# Mutational analysis of a minibinder against the alkylhydroperoxidase AhpD core

The binder covered a largely helical surface of the alkylhydroperoxidase AhpD core, together with loops near both ends of the target chain. An 82-residue minibinder, it met this surface mainly through its first two helices. All structures and binding outcomes described here were predicted by computer, and none came from an assay.

Target sequence: MSTEPNTTDTAATRNPEEPPRLDWTEPAPDLYKAMVRLDRVAREGVDPVLLELVKIRASQLNRCAFCLDMHSKDALAAGESVERIVQLSAWQESRHFYTAKEIAALELTEAVTVLTDGFVPDEVYARARAAFDETELARLVGAIIVINAWNRFGVTFRLTPGHYTPGQYQHAH

Starting binder: QAFTESDFFRFFIRIAKRAGLNQDDFIDLIDDFEEVLEANGLSYSDFSSSEHREFFRRFLEDFFEARGLDDDFDVDDLLSRV

Co-folded model of the target and the binder:
């Protein structure tokens, strides 16, 4: 009839967070600045709703948890549906959640991200070219490259997901 | 000793993280700062280590005030941790 208060950390406790390997922005702040400027340039003139889907899909393919935290929260804050976000990992079977333009971008995202698994097939490029004018297409490819670069920093340095706060500062005066 | 451009960027990254600024606000912070430098005929090399904190305080106060955020942040507290 002795009852011991259970103060152990086992069954009910989430795993502890791990620190990143390196906060790379400290030793290379100029590199971080250059990355952010390239990011802004690459997204100019591309539909921001479409671009968030691209960023989430690339981050899934590269398994960057830090980037998934950021871009899923940004998409939700911008009014994206949970369903469209959740379906992205299976977009090939969920095409009716997306526009034809969004599908063309997701096909291109697959090809450019997992590049040596088929390169960029002529059909994928042709559908992208039909959906995007030359300037938009160049910017879209740039944005895909940029999110892939961010993913590689996040995975290499094991940046900690879960703490991103989306968007603008939340208090207005 | 002169405060380097990289020291300023590191400082701004730390400020942006503590204030919860997104990447667009971070670039605006840098662009606004560079605009203030140009308007005053200054460059990054014009600051000693003892001068930069006062300049930063005034700049950050103006930056947050212009965005209606001046009641949300204690600039001295932000600067104490960077």
């Amino acid at each position: 009839m002795s009852t011991e208060p259970n103060t152990t950390d086992t069954a009910a406790t989430r795993n502890p967070e791990e620190p990143p390997r390196l906060d790379w922005t400290e030793p290379a702040p100029d590199l971080y600045k250059a990355m952010v400027r390239l990011d802004r340039v690459a997204r100019e003139g591309v539909d921001p709703v479409l671009l968030e889907l691209v960023k989430i899909r690339a981050s899934q393919l590269n398994r960057c948890a830090f980037c998934l935290d950021m871009h899923s929260k940004d998409a939700l804050a911008a009014g994206e549906s949970v369903e469209r976000i959740v379906q992205l990992s299976a977009w090939q079977e969920s095409r009716h959640f997306y526009t034809a333009k969004e599908i063309a971008a997701l096909e291109l995202t697959e090809a450019v991200t997992v590049l040596t698994d088929g390169f960029v097939p002529d059909e994928v490029y042709a559908r992208a070219r039909a959906a995007f004018d030359e300037t938009e297409l160049a910017r879209l490819v740039g944005a895909i490259i940029v999110i892939n670069a961010w993913n590689r920093f996040g995975v290499t340095f094991r940046l900690t997901p879960g703490h991103y706060t989306p968007g603008q500062y939340q208090h207005a005066h | 000793q002169a405060f380097t451009e990289s020291d300023f960027f590191r400082f701004f990254i730390r400020i942006a993280k503590r204030a919860g600024l997104n990447q667009d606000d971070f670039i605006d912070l840098i662009d606004d700062f560079e605009e203030v430098l140009e308007a005053n005929g200054l460059s990054y090399s014009d600051f000693s280590s003892s001068e930069h904190r006062e300049f930063f305080r005034r700049f950050l106060e103006d930056f947050f005030e212009a965005r209606g955020l001046d009641d949300d942040f204690d600039v001295d507290d932000l600067l104490s941790r960077v």

Every mutation was made in the binder. Each mutant was built from, and compared with, the running best, which was initially the starting design.

## 1. R10N

With R10N, predicted affinity fell sharply. In binder helix 1, R10 had lain against target E26 and P29 and hydrogen-bonded to the E26 backbone. The mutant could not be placed reliably on the target, which suggested that asparagine was a poor substitute at this anchoring point.

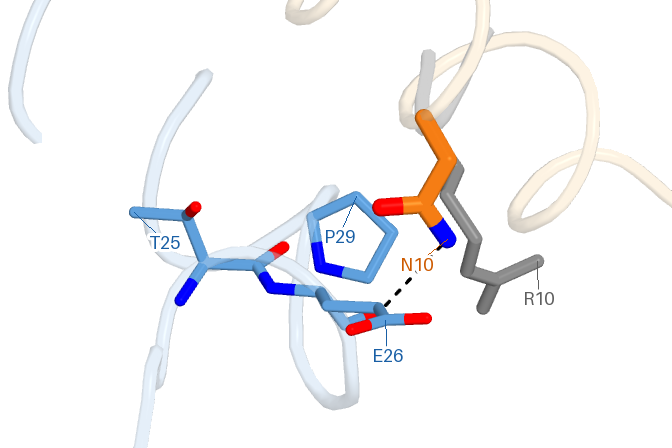
R10N beside target T25, E26 and P29, with the old side chain in gray, the new one in orange and target residues in blue. These views use one predicted model apiece and draw its polar contacts as dashes; the text counts only contacts that most of the models share.

## 2. K17P

The K17P mutant was predicted to bind less avidly than the starting design. K17, also in helix 1, had formed a salt bridge with target D23 and a hydrogen bond with T25. Proline can supply neither and tends to disrupt helices, and either defect might explain why no dependable binding mode emerged.

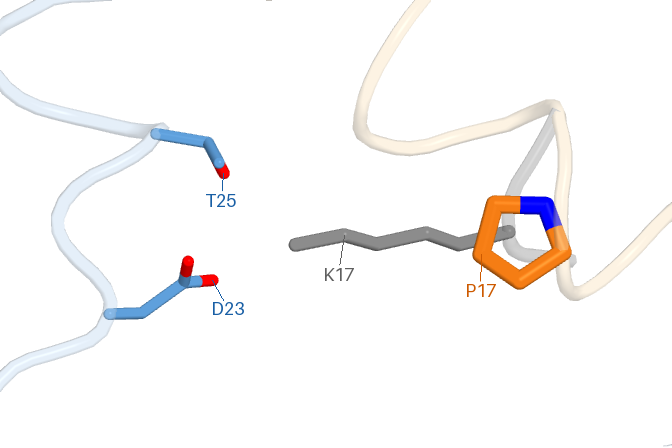
K17P near target D23 and T25, with the mutant laid onto the earlier design's pose.

## 3. D28N and D72M

Together, D28N and D72M seemed not to matter for predicted binding, and neither was kept. In helix 2, the D28 salt bridge to target R40 became a hydrogen bond. In a binder loop, D72 had hydrogen-bonded to target H173, whereas methionine rested against Y169. The new contacts may have roughly replaced the old.

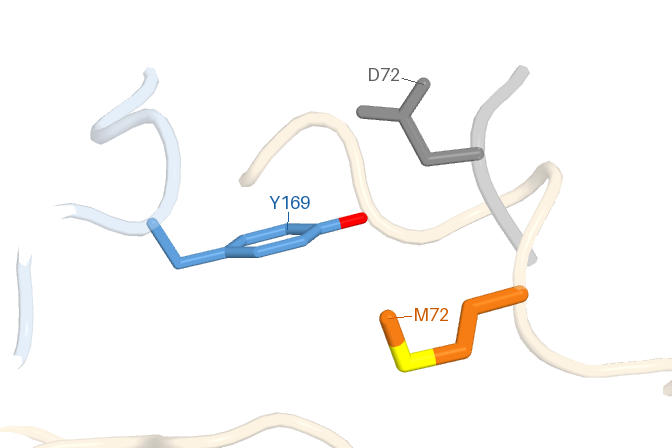
D72M and target Y169, with the old binder laid onto the new pose.

## 4. R10Q, N22H and E34R

With R10Q, N22H and E34R, computed affinity dropped steeply, and the position of the binder became uncertain. The mutations removed the arginine beside target E26, changed a loop residue that grazed G167, and put a positive charge where E34 had paired with target K33. R10Q was a plausible cause, given the first mutant, but was not isolated.

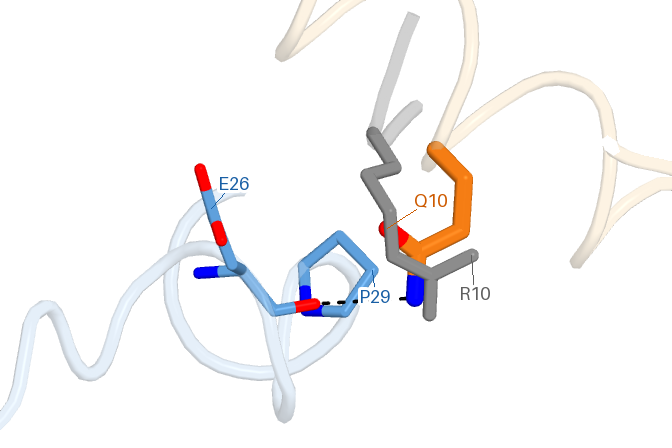
R10Q near target E26 and P29.

## 5. Q23R

The Q23R mutant was predicted to bind more avidly and became the running best. In helix 2, glutamine had contacted only target V36. Arginine kept that contact, reached M70 and W150, and formed a salt bridge with D39, while binder F26 gained contact with target K33. Its long hydrocarbon stem may have suited this partly nonpolar site better than the glutamine amide, although the value of each new contact was unresolved.

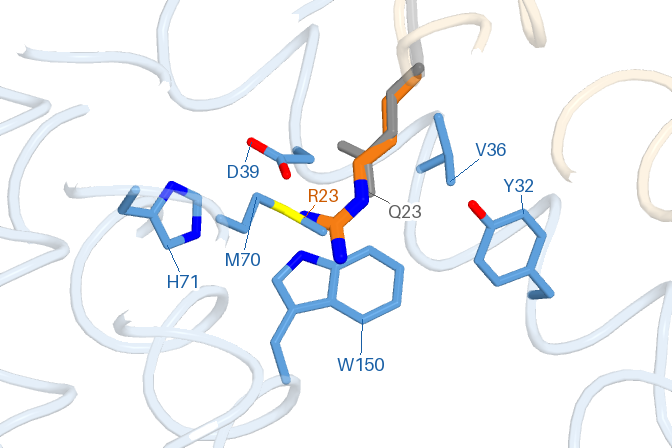
Q23R among target Y32, V36, D39, M70, H71 and W150.

## 6. R67S

R67S appeared neutral for modelled binding and was set aside. R67, in helix 4, had no persistent target contact, but serine met target Y169 and hydrogen-bonded to the Q170 backbone. Binder L21, N22 and D25 also gained contacts with this end of the target, while R23 lost its salt bridge to target D39. These gains and losses may have cancelled.

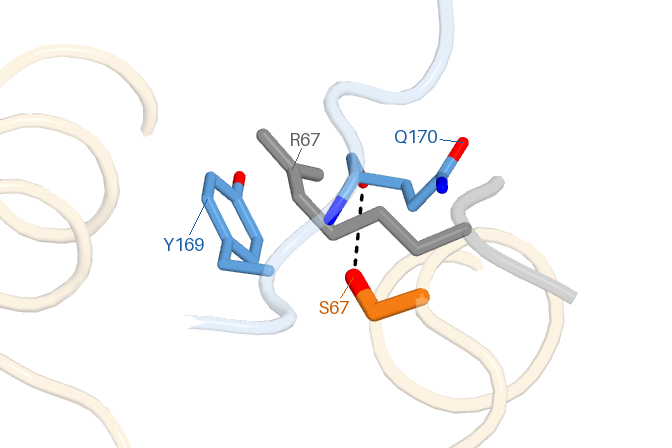
R67S beside target Y169 and Q170, with the old binder laid onto the new pose.

## 7. R10F and D24E

With R10F and D24E, expected affinity decreased greatly, and no trustworthy complex was obtained. Phenylalanine lacked the side-chain donor that R10 had offered the target E26 backbone. In helix 2, D24 had paired with target R40 and R43; glutamate preserved the charge but lengthened the side chain. The two effects could not be separated.

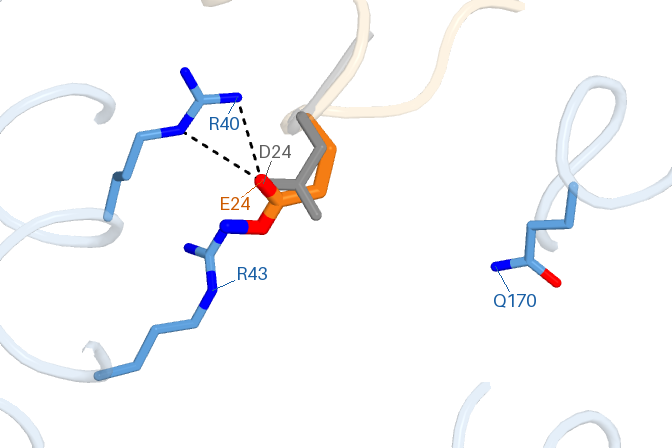
D24E near target R40, R43 and Q170.

## 8. D25Y, R67L and F73R

The mutant carrying D25Y, R67L and F73R was predicted to bind about as well as the running best, which was retained. Binder Y25 settled against target Y169, L67 merely brushed it, and R73 lost the contact that phenylalanine had made there. The salt bridge from binder R23 to target D39 again disappeared. Exchanging partners around Y169 evidently brought little net change.

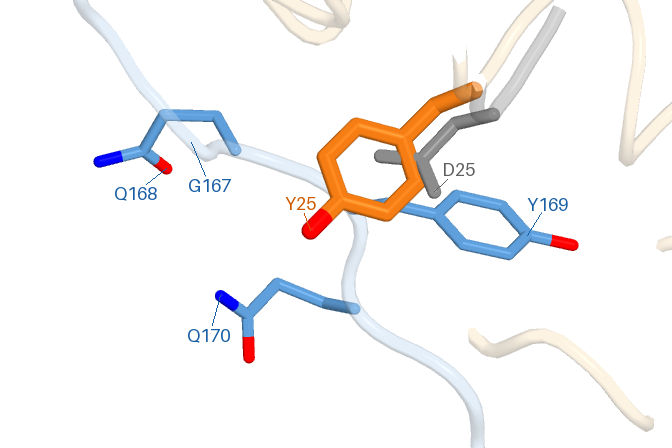
D25Y beside target G167, Q168, Y169 and Q170.

## 9. S6N and F9L

S6N with F9L seemed to help predicted binding, and both were carried forward. In helix 1, asparagine made fuller contact with target P29 and D30 than serine had, and leucine retained the contacts of phenylalanine with P29, D30 and K33. Binder E5 gained a salt bridge to target K33 and D25 met Y169, although F26 lost contact with K33. The helix may have fitted more closely, but neither mutation could be credited alone.

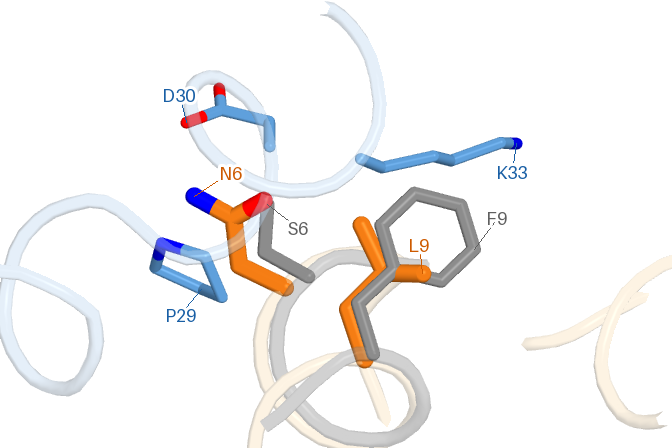
S6N and F9L against target P29, D30 and K33.

## 10. R23L and D25Y

With R23L and D25Y, predicted affinity stayed about level, and the pair was not adopted. Leucine kept contact with target V36 but gave up D39, M70 and W150, while tyrosine lay against Y169 as aspartate had. The extra contacts of arginine thus appeared dispensable here. Either a nonpolar group beside V36 sufficed, or the tyrosine offset a loss.

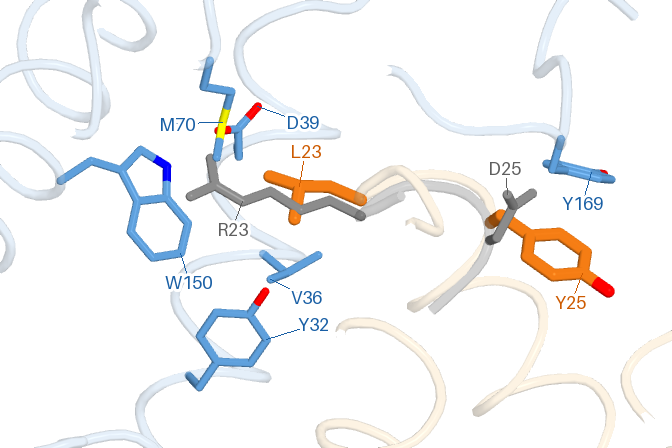
R23L and D25Y with target Y32, V36, D39, M70, W150 and Y169.

## 11. L9V, D24R and D25N

The mutant with L9V, D24R and D25N was expected to bind less avidly than the running best. The shorter valine no longer reached target D30, and N25 lost contact with Y169. D24R removed the salt bridges to target R40 and R43 and placed a positive charge near R43. That repulsion was a likely contributor, apparently not offset by a new pairing of binder D31 with R40.

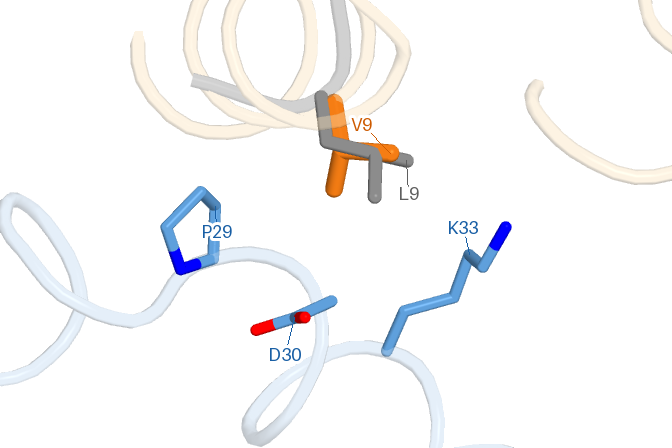
L9V near target P29, D30 and K33.

## 12. L9Q

L9Q seemed to hurt computed binding. Glutamine still touched target D30 and K33 and added a hydrogen bond to the D30 backbone, but it lost P29. Nonpolar contact with the proline ring was probably worth more than the new polar bond.

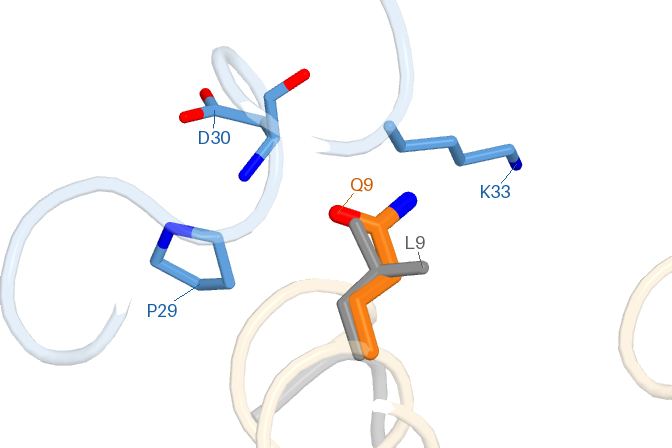
L9Q near target P29, D30 and K33.

## 13. I27L, I30V and F59H

With I27L, I30V and F59H, predicted affinity increased, and this mutant became the running best. In helix 2, L27 added target K33 to the existing contacts with V36, R37 and R40, and V30 rested against K33, which isoleucine had by then only skimmed. Position 59, in helix 4, had no lasting target contact before or after. The binder E5 salt bridge and the D25 contact with target Y169 were lost. A better fit along the hydrocarbon stem of K33 may explain the gain, though no mutation was tested singly.

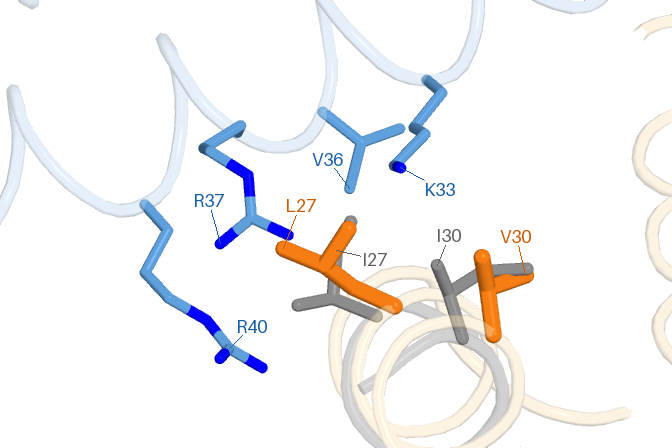
I27L and I30V against target K33, V36, R37 and R40.

## 14. N6D, R10H and L27Q

The mutant combining N6D, R10H and L27Q was predicted to bind far less avidly than the running best. D6 brought a negative charge close to target D30, and Q27 lost K33 and V36. Histidine preserved the R10 contacts, including the hydrogen bond to the target E26 backbone, though it would be mostly uncharged. Repulsion, poorer packing and the loss of arginine could all have contributed, despite added contacts with target K33 and Y169 elsewhere.

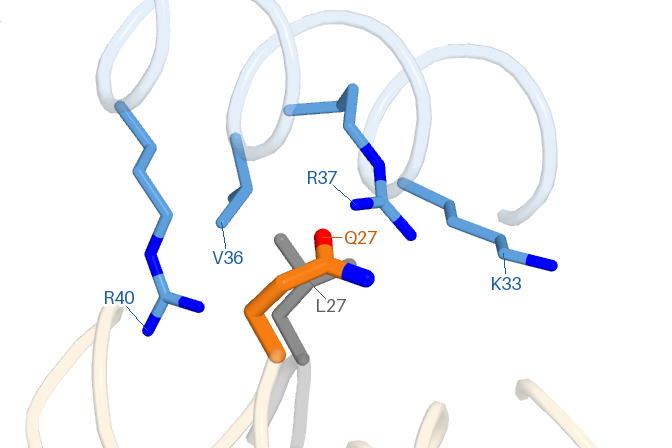
L27Q near target K33, V36, R37 and R40.

## 15. N22H and G68I

N22H with G68I appeared to weaken modelled binding. Both lay in binder loops. N22 had hydrogen-bonded to target Q170, whereas histidine only grazed R43, and I68 now met Q170 instead. Binder E5 and D25 regained their contacts, so the contacts gave no clear explanation. The lost hydrogen bond or the flexibility of glycine may have mattered.

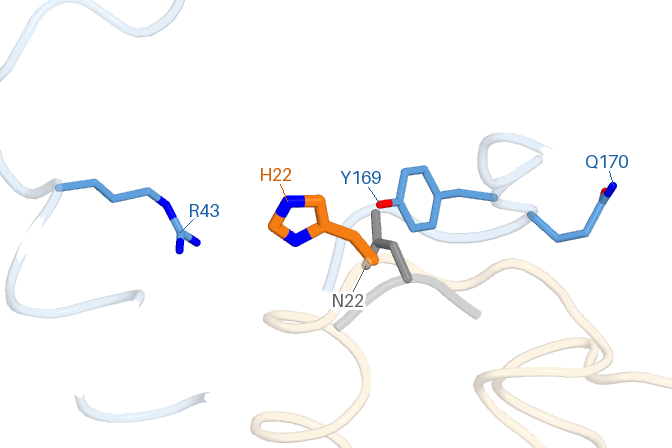
N22H near target R43, Y169 and Q170.

## 16. D25L, E34A and L69N

With D25L, E34A and L69N, expected affinity hardly moved, and the running best stood. Position 25 remained out of steady contact, A34 lost the salt bridge to target K33, and N69 lost Y169. Binder F26 also left target V36. E5 paired with K33, perhaps standing in for E34, and the loop contact with Y169 appeared expendable.

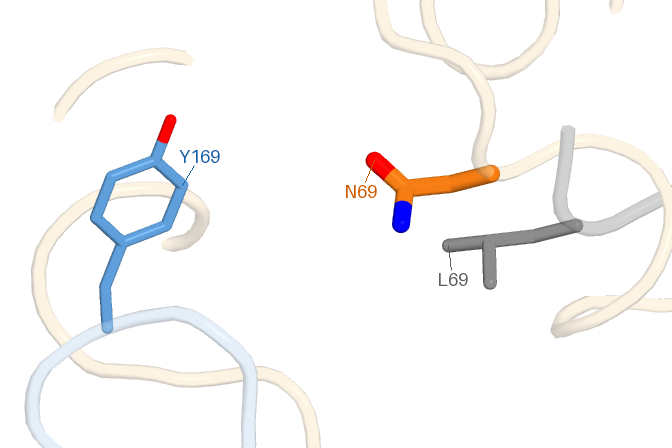
L69N near target Y169.

## 17. K17R and A39K

The mutant bearing K17R and A39K was predicted to bind about as well as the running best and was not retained. Arginine reproduced the salt bridge to target D23 and the hydrogen bond to T25, although binder I13 lost contact with T25. Position 39, in helix 2, made no stable target contact either way. Either long basic residue therefore seemed adequate at position 17.

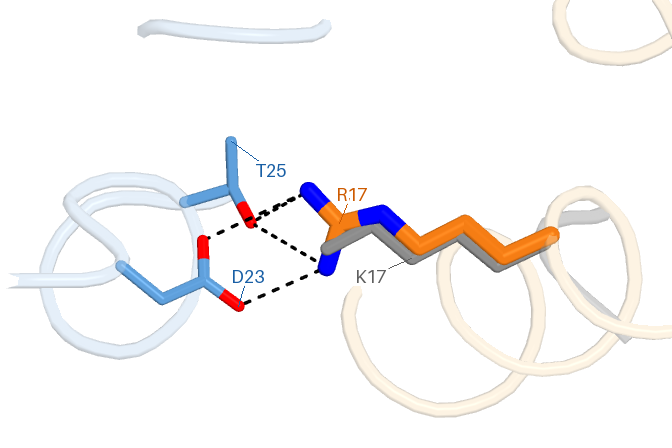
K17R beside target D23 and T25.

## 18. L27E and G68W

L27E with G68W seemed to impair predicted binding. Glutamate formed salt bridges with target R37 and R40 but lost contact with K33, and the existing pairs of binder D31 with R37 and binder E34 with K33 disappeared. Tryptophan, like glycine, scarcely reached target Y169. The new charge may simply have competed with its acidic neighbours at the cost of nonpolar packing, although replacing the loop glycine could also have contributed.

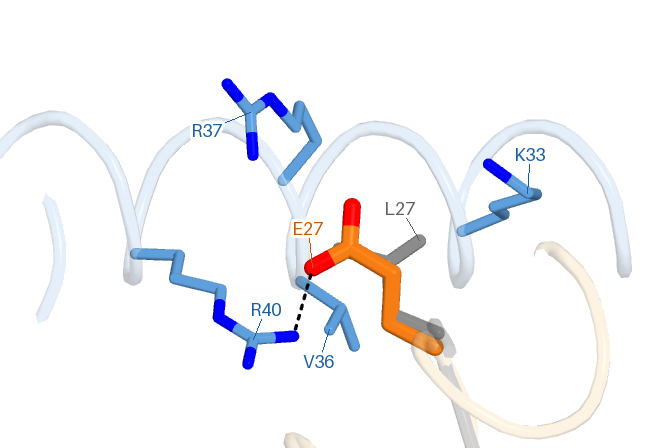
L27E among target K33, V36, R37 and R40.

The best design overall was mutant 13, which had accumulated S6N, F9L, Q23R, I27L, I30V and F59H. It was predicted to bind far better than the starting design, and its interface was modelled with confidence.

Final binder: QAFTENDFLRFFIRIAKRAGLNRDDFLDLVDDFEEVLEANGLSYSDFSSSEHREFFRRHLEDFFEARGLDDDFDVDDLLSRV

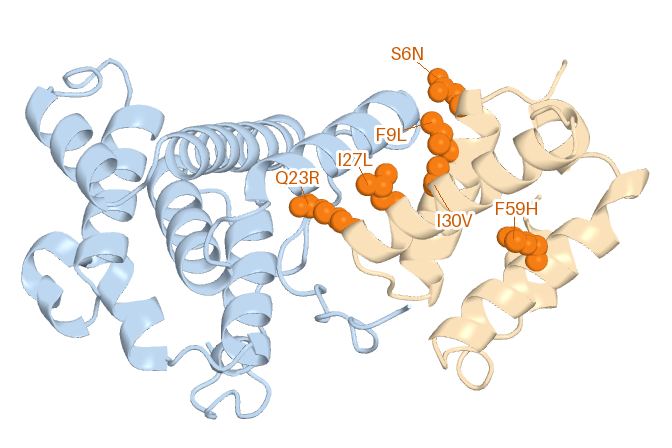
The final complex, with the target in pale blue, the binder in pale orange and side chains that differ from the start as orange spheres.

## Predicted preferences of the target

In binder helix 1, the predictions favored arginine at position 10, beside target E26 and P29; every mutant lacking it fared far worse, although only R10N was tested alone. They also favored lysine or arginine at 17, facing target D23 and T25, and leucine at 9 over P29, accompanied by asparagine at 6. Binder I13 and R14 contacted the same region but were never varied.

In helix 2, the predictions favored arginine, or possibly leucine, at 23 beside target V36, and nonpolar residues at 27 and 30 against K33 and its neighbours. Aspartate at 24 faced target R40 and R43, with binder D28, D31 and E34 completing an acidic border opposite the basic residues. Rearranging contacts around target Y169 brought no clear predicted benefit.

The predictions argued against proline at 17 and glutamine at 9. On the weaker evidence of combined mutations, they also disfavored polar residues at 27, like charges facing target D30 or R43, histidine at 22, and bulky replacements for binder G68.